# Fitting a helical minibinder to a Populus protein

A lone tyrosine sits among leucines and a phenylalanine on the helical surface of the target, the No apical meristem-associated C-terminal domain-containing protein from Populus. Beyond this hydrophobic patch, the site is rich in lysine, arginine and glutamine. A 92-residue minibinder lays two helices along it.

Target sequence: MEAPSELVGGQAVQPSAAETKKAKRRQKMEDTQKQFKKLKADYAKLVKSEASSSEILDRLKNDLEKAREAKRLQEQNVEQQKLMINTLQQLLPFEMTDEG

Starting binder: ERRRERLRKLEELNRKQDVILDQAESVLSKIQNLLSSPSPSSSSSSSSSSSSSRKKILIGYLKGFAAILAQYQIVQLEVEEVLEELEEEEEE

Co-folded model of the target and the binder:
């Protein structure tokens, strides 16, 4: 007797945490592409508006400095993660097991 | 162990960002040289197409600079993702 009960594996529609993170990552990438297009447009506008050499250079130096500062802040976060991992290593059981 | 692997990845991404920013600095130096180059066209009446050619070269460098910064931003997103993973695991 073959019941016509259906294959249920493919019908569940439950957004997982992983799918939510993937969607957020995709949105961030799209935002980055939008910022890139805006940046190109801003630079083209400087040339077309005949901005002075110092105006152009100041804008570029400022944009680069902002990127370098963001990197410095990111490096601080990484150092905090290193410190936290080192603290966890001090709490690992091998120290308790191996202290003869 | 997974935490140490993610830290290694963060260091690799950090070195990659250093290279990208050094590339941006190099392009900026080329732009500065272009903009500060004294034109031999102080000759009074050369209505020169060379000014238009320099404008095209400048636009090309500016596009390159923007592309390099965009590349930097993409790598920064990857760094943020790894940091998020580290923070989530530590909350357990």
């Amino acid at each position: 007797m073959e019941a016509p009960s259906e294959l249920v594996g493919g019908q569940a529609v439950q957004p997982s945490a992983a799918e939510t993170k993937k969607a957020k990552r995709r949105q961030k990438m799209e935002d980055t592409q939008k910022q890139f297009k805006k940046l190109k447009a801003d630079y083209a506008k400087l040339v077309k508006s005949e901005a002075s050499s110092s105006e152009i250079l100041d804008r570029l130096k400022n944009d680069l400095e902002k990127a370098r500062e963001a990197k410095r802040l990111q490096e601080q976060n990484v150092e905090q993660q290193k410190l936290m991992i080192n603290t966890l290593q001090q709490l690992l059981p091998f120290e308790m097991t191996d202290e003869g | 162990e997974r935490r140490r692997e993610r830290l290694r990845k963060l260091e690799e991404l950090n070195r990659k960002q250093d290279v990208i920013l050094d590339q941006a600095e190099s392009v900026l130096s080329k732009i500065q040289n272009l903009l500060s180059s004294p034109s031999p066209s102080s000759s009074s009446s050369s209505s020169s197409s060379s000014s238009s050619s320099r404008k095209k070269i400048l636009i090309g460098y500016l596009k390159g600079f923007a592309a390099i910064l965009a590349q930097y931003q993409i790598v920064q997103l990857e760094v943020e993702e790894v940091l998020e993973e580290l923070e989530e695991e530590e909350e357990e």

All structures and binding effects here come from computation, not measurement. Each trial alters the template, the best design so far, which is initially the starting binder. Changes are always in the binder, and the residues they touch belong to the target.

1. L83R replaces a helix 2 leucine that rests against target Asn77 and Val78. Following this change, the complex is predicted to be about equally stable, and the template stays. Arg83 trades that packing for a hydrogen bond to Asn77, perhaps an even exchange.

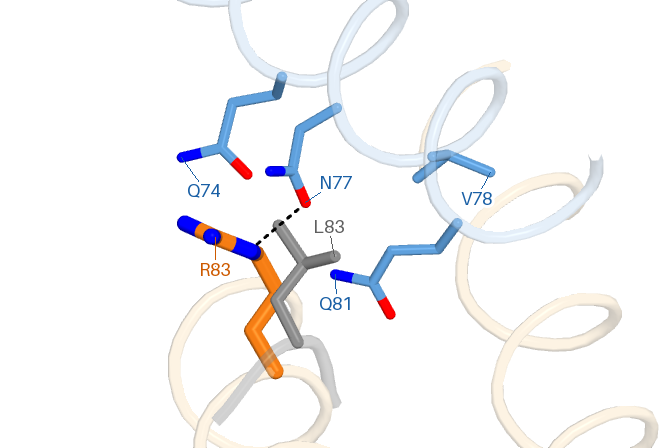
L83R beside target Gln74, Asn77, Val78 and Gln81, with the old side chain gray, the new one orange and target residues blue. Only one of the repeated predictions is pictured each time, with dashes for its possible hydrogen bonds; the text counts only contacts that most of the models share.

2. E80Q removes the charge from a helix 2 glutamate that only grazes target Lys28. The variant is modelled as about as good a binder as the template, which is kept. Gln80 brushes target Gln74 instead, and binder Glu88 loses its salt bridge to Lys21. Neither side chain seems to contribute much at position 80.

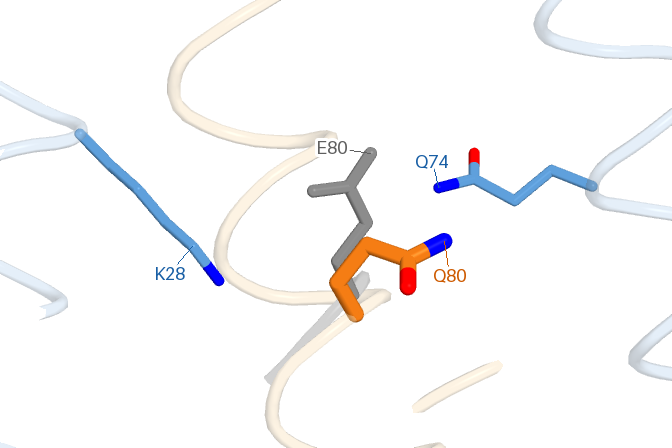
E80Q with target Lys28 and Gln74.

3. E11K reverses a helix 1 charge paired with target Lys82, while L69R replaces a helix 2 leucine lying against target Leu39. Their predicted effect is to weaken binding greatly, and both are dropped. Lys11 now faces the like charge of Lys82, whereas Arg69 keeps the Leu39 contact and forms a salt bridge to Asp63. Repulsion, the cost of burying arginine, or both may be responsible.

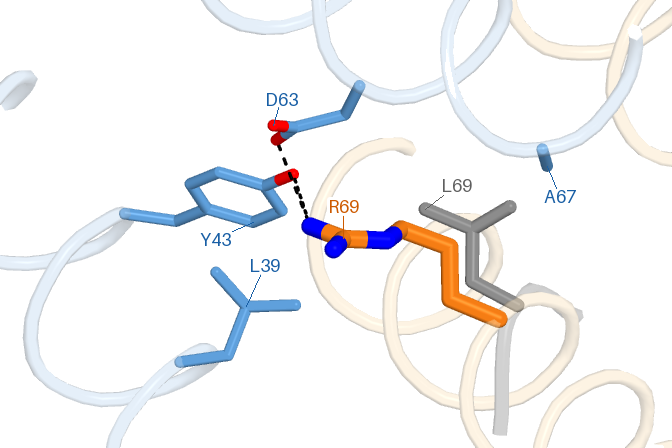
L69R among target Leu39, Tyr43, Asp63 and Ala67.

4. E81F replaces a helix 2 glutamate that lies along target Arg25 and forms a salt bridge with it. Taken on its own, the change appears binding-neutral in the model and is not kept. Phe81 still leans on Arg25, and binder Glu84 takes over the salt bridge, which may cover the loss.

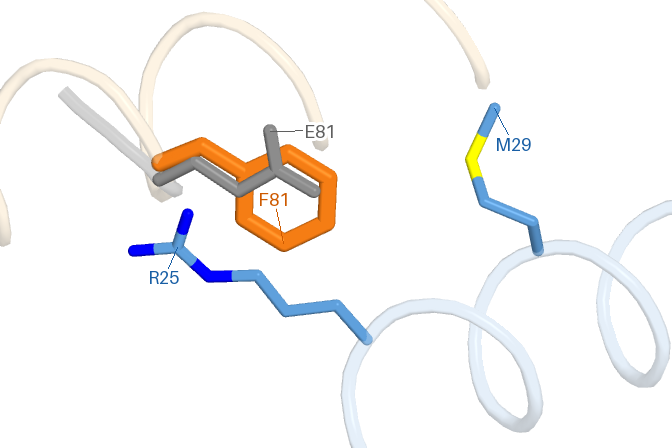
E81F with target Arg25 and Met29.

5. Y72F removes the hydroxyl from a helix 2 tyrosine that nestles against target Ala67 and Lys71 and hydrogen-bonds to their backbone. The prediction is a probable improvement, and the variant becomes the template. Phe72 retains the packing, and binder Glu80 gains a salt bridge to Lys28. A helical backbone already has its own hydrogen bonds, so the hydroxyl may not have repaid the cost of leaving water.

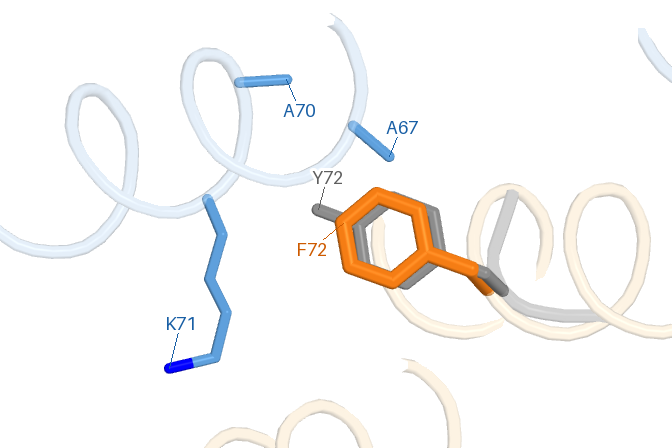
Y72F beside target Ala67, Ala70 and Lys71.

6. D18M and E25S remove two helix 1 acids. Asp18 pairs with target Lys71, though close to the like charge of Glu75, and Glu25 pairs with target Arg68 while touching Leu64. Following these changes, the complex is predicted to be far less stable, and the template stands. The variant cannot be placed reliably on the target, so its contacts are unknown. The salt bridges may hold helix 1 in register, but their separate roles are untested.

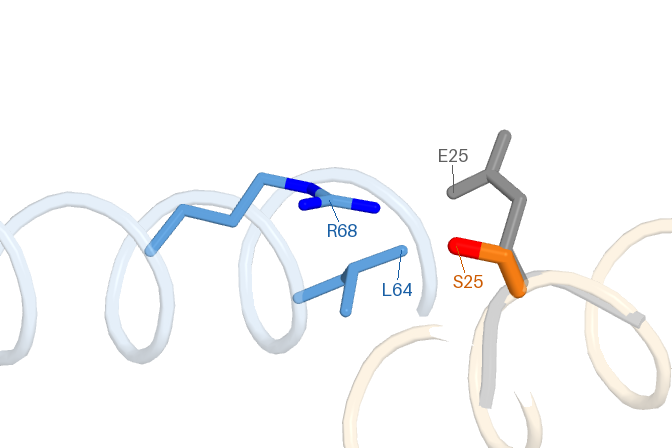
E25S near target Leu64 and Arg68, with the variant laid onto the earlier design's pose.

7. A67F enlarges a helix 2 alanine that touches target Phe36. The variant is expected to bind about as well as the template and is set aside. Phe67 meets the same ring and finds no further partner, suggesting room for bulk but little reward for it.

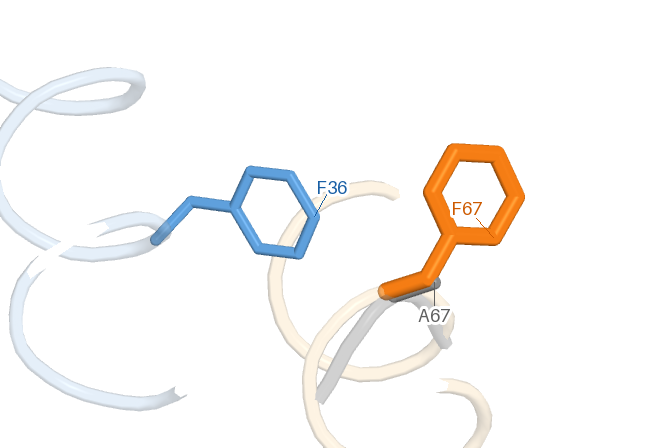
A67F with target Phe36.

8. R3Q replaces a helix 1 arginine resting on target Ile85, and L58P a helix 2 leucine resting on target Val47. What the pair does to predicted binding is weaken it, so neither is kept. Gln3 only skims Ile85 and Gln89, and Pro58 has no lasting contact. Binder Ile31, Leu35 and Ile59 also lose packing. Proline lacks a backbone amide hydrogen and may distort the helix, although R3Q could share the blame.

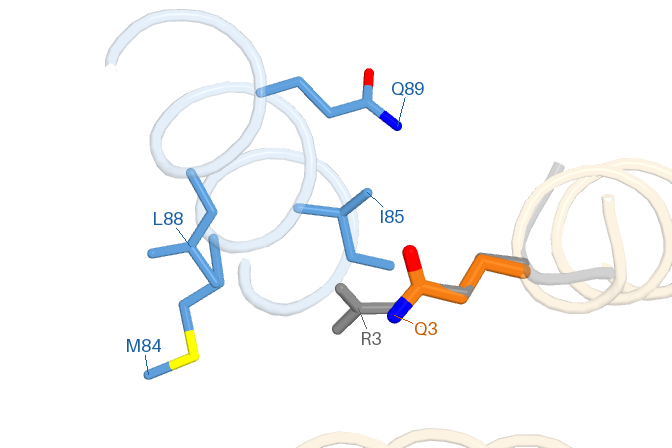
R3Q near target Met84, Ile85, Leu88 and Gln89.

9. Q76R replaces a helix 2 glutamine that meets target Gln74 through packing and a backbone hydrogen bond. By itself, the change appears neutral for predicted binding, and the template stays. Arg76 keeps both interactions and reaches Ala70, while binder Gln73 loses its hydrogen bond to Gln35. The gain and loss may cancel.

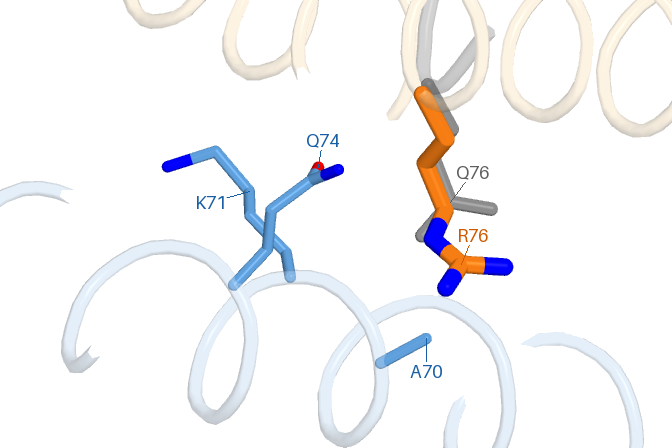
Q76R with target Ala70, Lys71 and Gln74.

10. V79K puts a charge where a helix 2 valine touches target Gln74. The computed result is a probable wash, and valine remains. Lys79 adds a hydrogen bond to Gln74, but losses elsewhere, including the salt bridge from binder Glu80 to Lys28, may offset it.

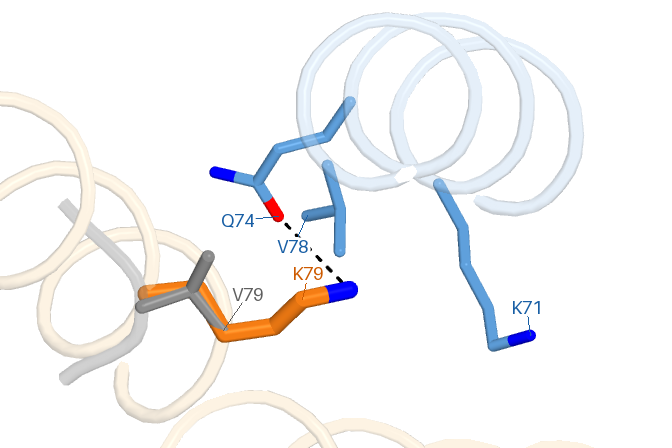
V79K beside target Lys71, Gln74 and Val78.

11. Q17E makes an acid of a helix 1 glutamine lying against target Lys71, and L83R again replaces the leucine beside target Asn77 and Val78. Following both changes, the complex is predicted to be more stable, and this becomes the template. Glu17 still touches Lys71. Arg83 now preserves the leucine's packing and adds contact and hydrogen bonds with Gln81, while binder Gln76 gains hydrogen bonds to Gln74 and the Ala70 backbone. This network may help, as may an acid near lysine. Since L83R was neutral on an earlier template and Q17E is untested alone, neither earns sole credit.

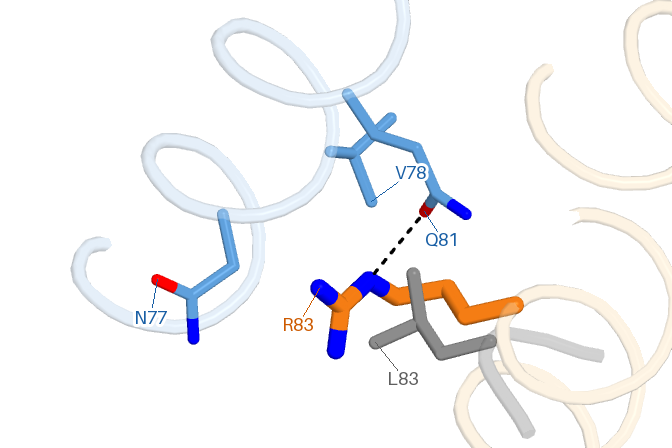
L83R with target Asn77, Val78 and Gln81.

12. E1S replaces the binder's first residue, a loop glutamate with no persistent target contact. The variant is predicted to be a better binder than the template and takes its place. Ser1 has no settled partner either, so the contacts do not explain the gain.

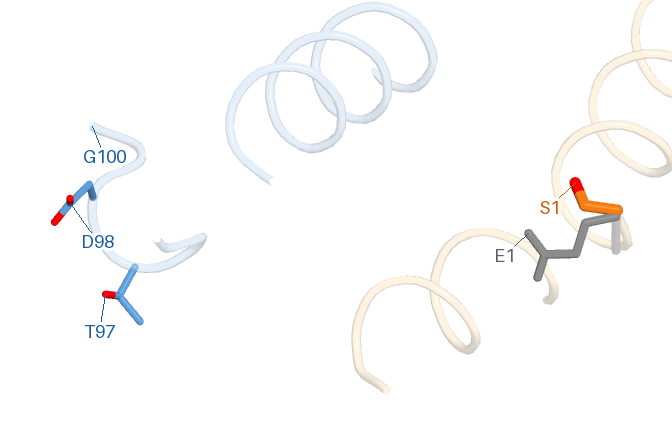
E1S with target Thr97, Asp98 and Gly100.

13. F72H puts a smaller, more polar ring where the helix 2 phenylalanine meets target Ala67 and Lys71. Its modelled effect is to leave binding about as it is, and Phe72 stays. His72 retains only Ala67, while binder Leu21 gains contact with that residue and Leu69 with Asp63, possibly compensating.

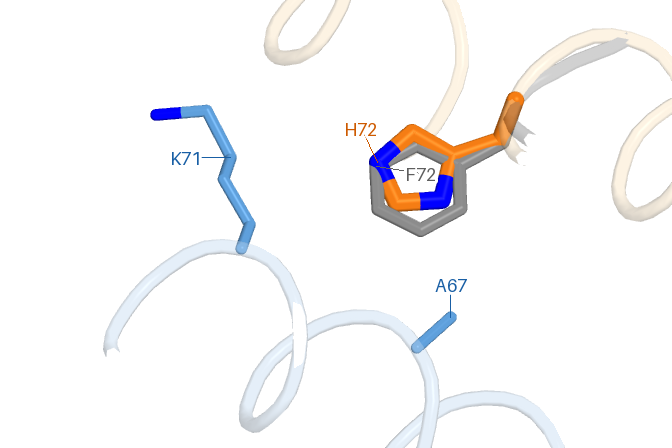
F72H beside target Ala67 and Lys71.

14. E87Q neutralizes a helix 2 glutamate that scarcely reaches target Gln81. Taken alone, it appears to make no difference to computed binding and is not carried forward. Gln87 remains just as peripheral, which probably explains the indifference.

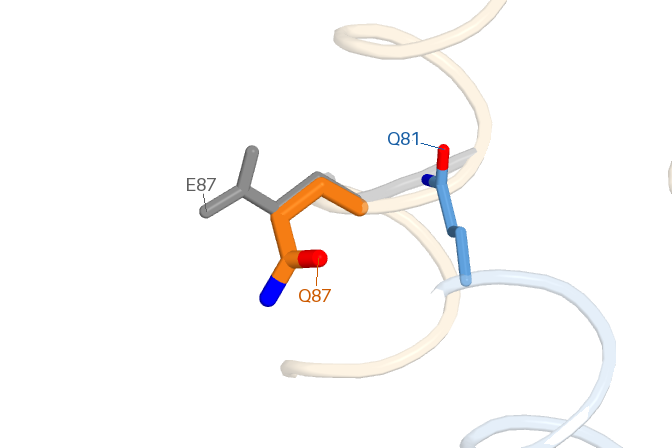
E87Q with target Gln81.

15. V79I adds a carbon to the helix 2 valine against target Gln74. The prediction is a probable wash, leaving the template unchanged. Ile79 touches the same residue. With valine, lysine and isoleucine faring alike, this position seems undemanding.

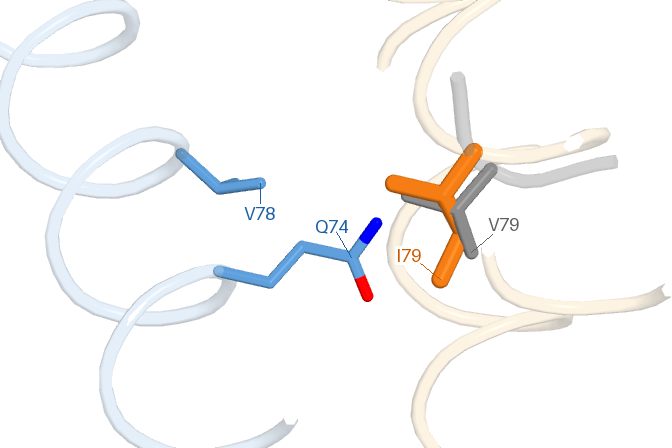
V79I beside target Gln74 and Val78.

16. Q76M removes a helix 2 amide that now hydrogen-bonds to target Gln74 and the backbone of Ala70. Following the change, the modelled complex is about equally stable, and glutamine stays. Met76 lies against both residues and keeps its own backbone bond to Gln74. Packing can apparently stand in for the side-chain hydrogen bonds.

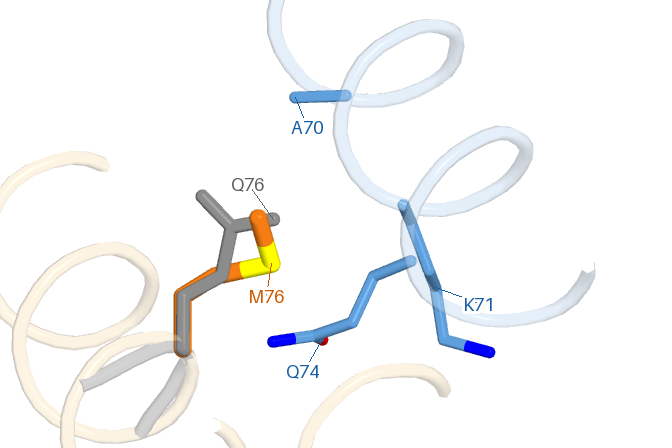
Q76M with target Ala70, Lys71 and Gln74.

17. R4E reverses the charge of a helix 1 arginine with no regular partner on the target. The variant is predicted to bind about as well as the template and is not adopted. Glu4 also stays clear of the target, so charge here probably matters little.

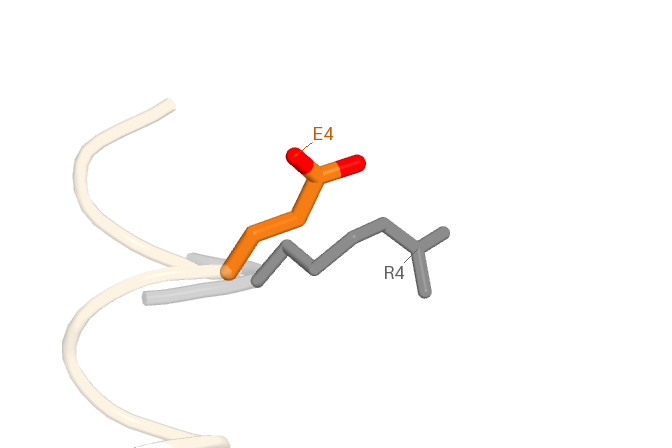
R4E, with no target residue close enough to be drawn.

18. L69I and V79I place isoleucines in helix 2, where leucine touches target Leu39 and valine touches target Gln74. Together they leave predicted binding about as it is, and the template holds. Both contacts persist and binder Ile74 gains one with Met29, suggesting that these modest changes of shape are easily accommodated.

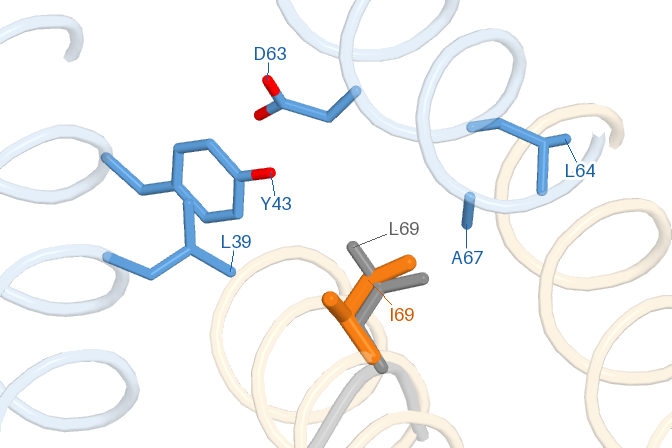
L69I among target Leu39, Tyr43, Asp63, Leu64 and Ala67.

The best design overall is the template from trial 12. It carries E1S, Q17E, Y72F and L83R, and is predicted to bind far better than the start, with a confidently modelled interface.

Final binder: SRRRERLRKLEELNRKEDVILDQAESVLSKIQNLLSSPSPSSSSSSSSSSSSSRKKILIGYLKGFAAILAQFQIVQLEVEEVREELEEEEEE

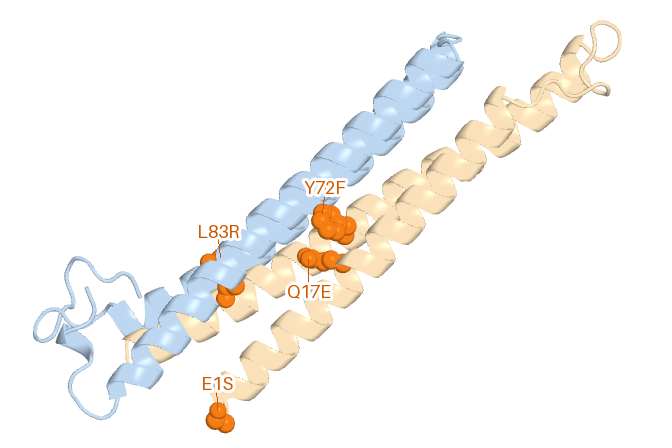
The whole final complex, with the target pale blue, the binder pale orange and side chains that differ from the start as orange spheres.

The predictions favor a binder that covers the target's hydrophobic patch with nonpolar side chains on unbroken helices. Binder Leu62 and Phe65 meet Tyr43 and Leu60, Leu58 and Ile59 cover Val47, and Leu28, Ile31 and Leu35 follow the target helix around Leu57 and Leu60. Most of these are unvaried, so their importance is inferred from structure. Around them, the favored design places acids at positions 11, 18 and 25, opposite target Lys82, Lys71 and Arg68. It also has a ring without a hydroxyl at 72, Glu17 together with Arg83, and serine at position 1.

Binder positions 4, 67, 76, 79, 80, 81 and 87 tolerate the substitutions tried, and an added contact there does not by itself improve predicted binding. The combinations to avoid, each tested only as a pair, are positive charges at 11 and 69, loss of the acids at 18 and 25, and proline at 58 with glutamine at 3.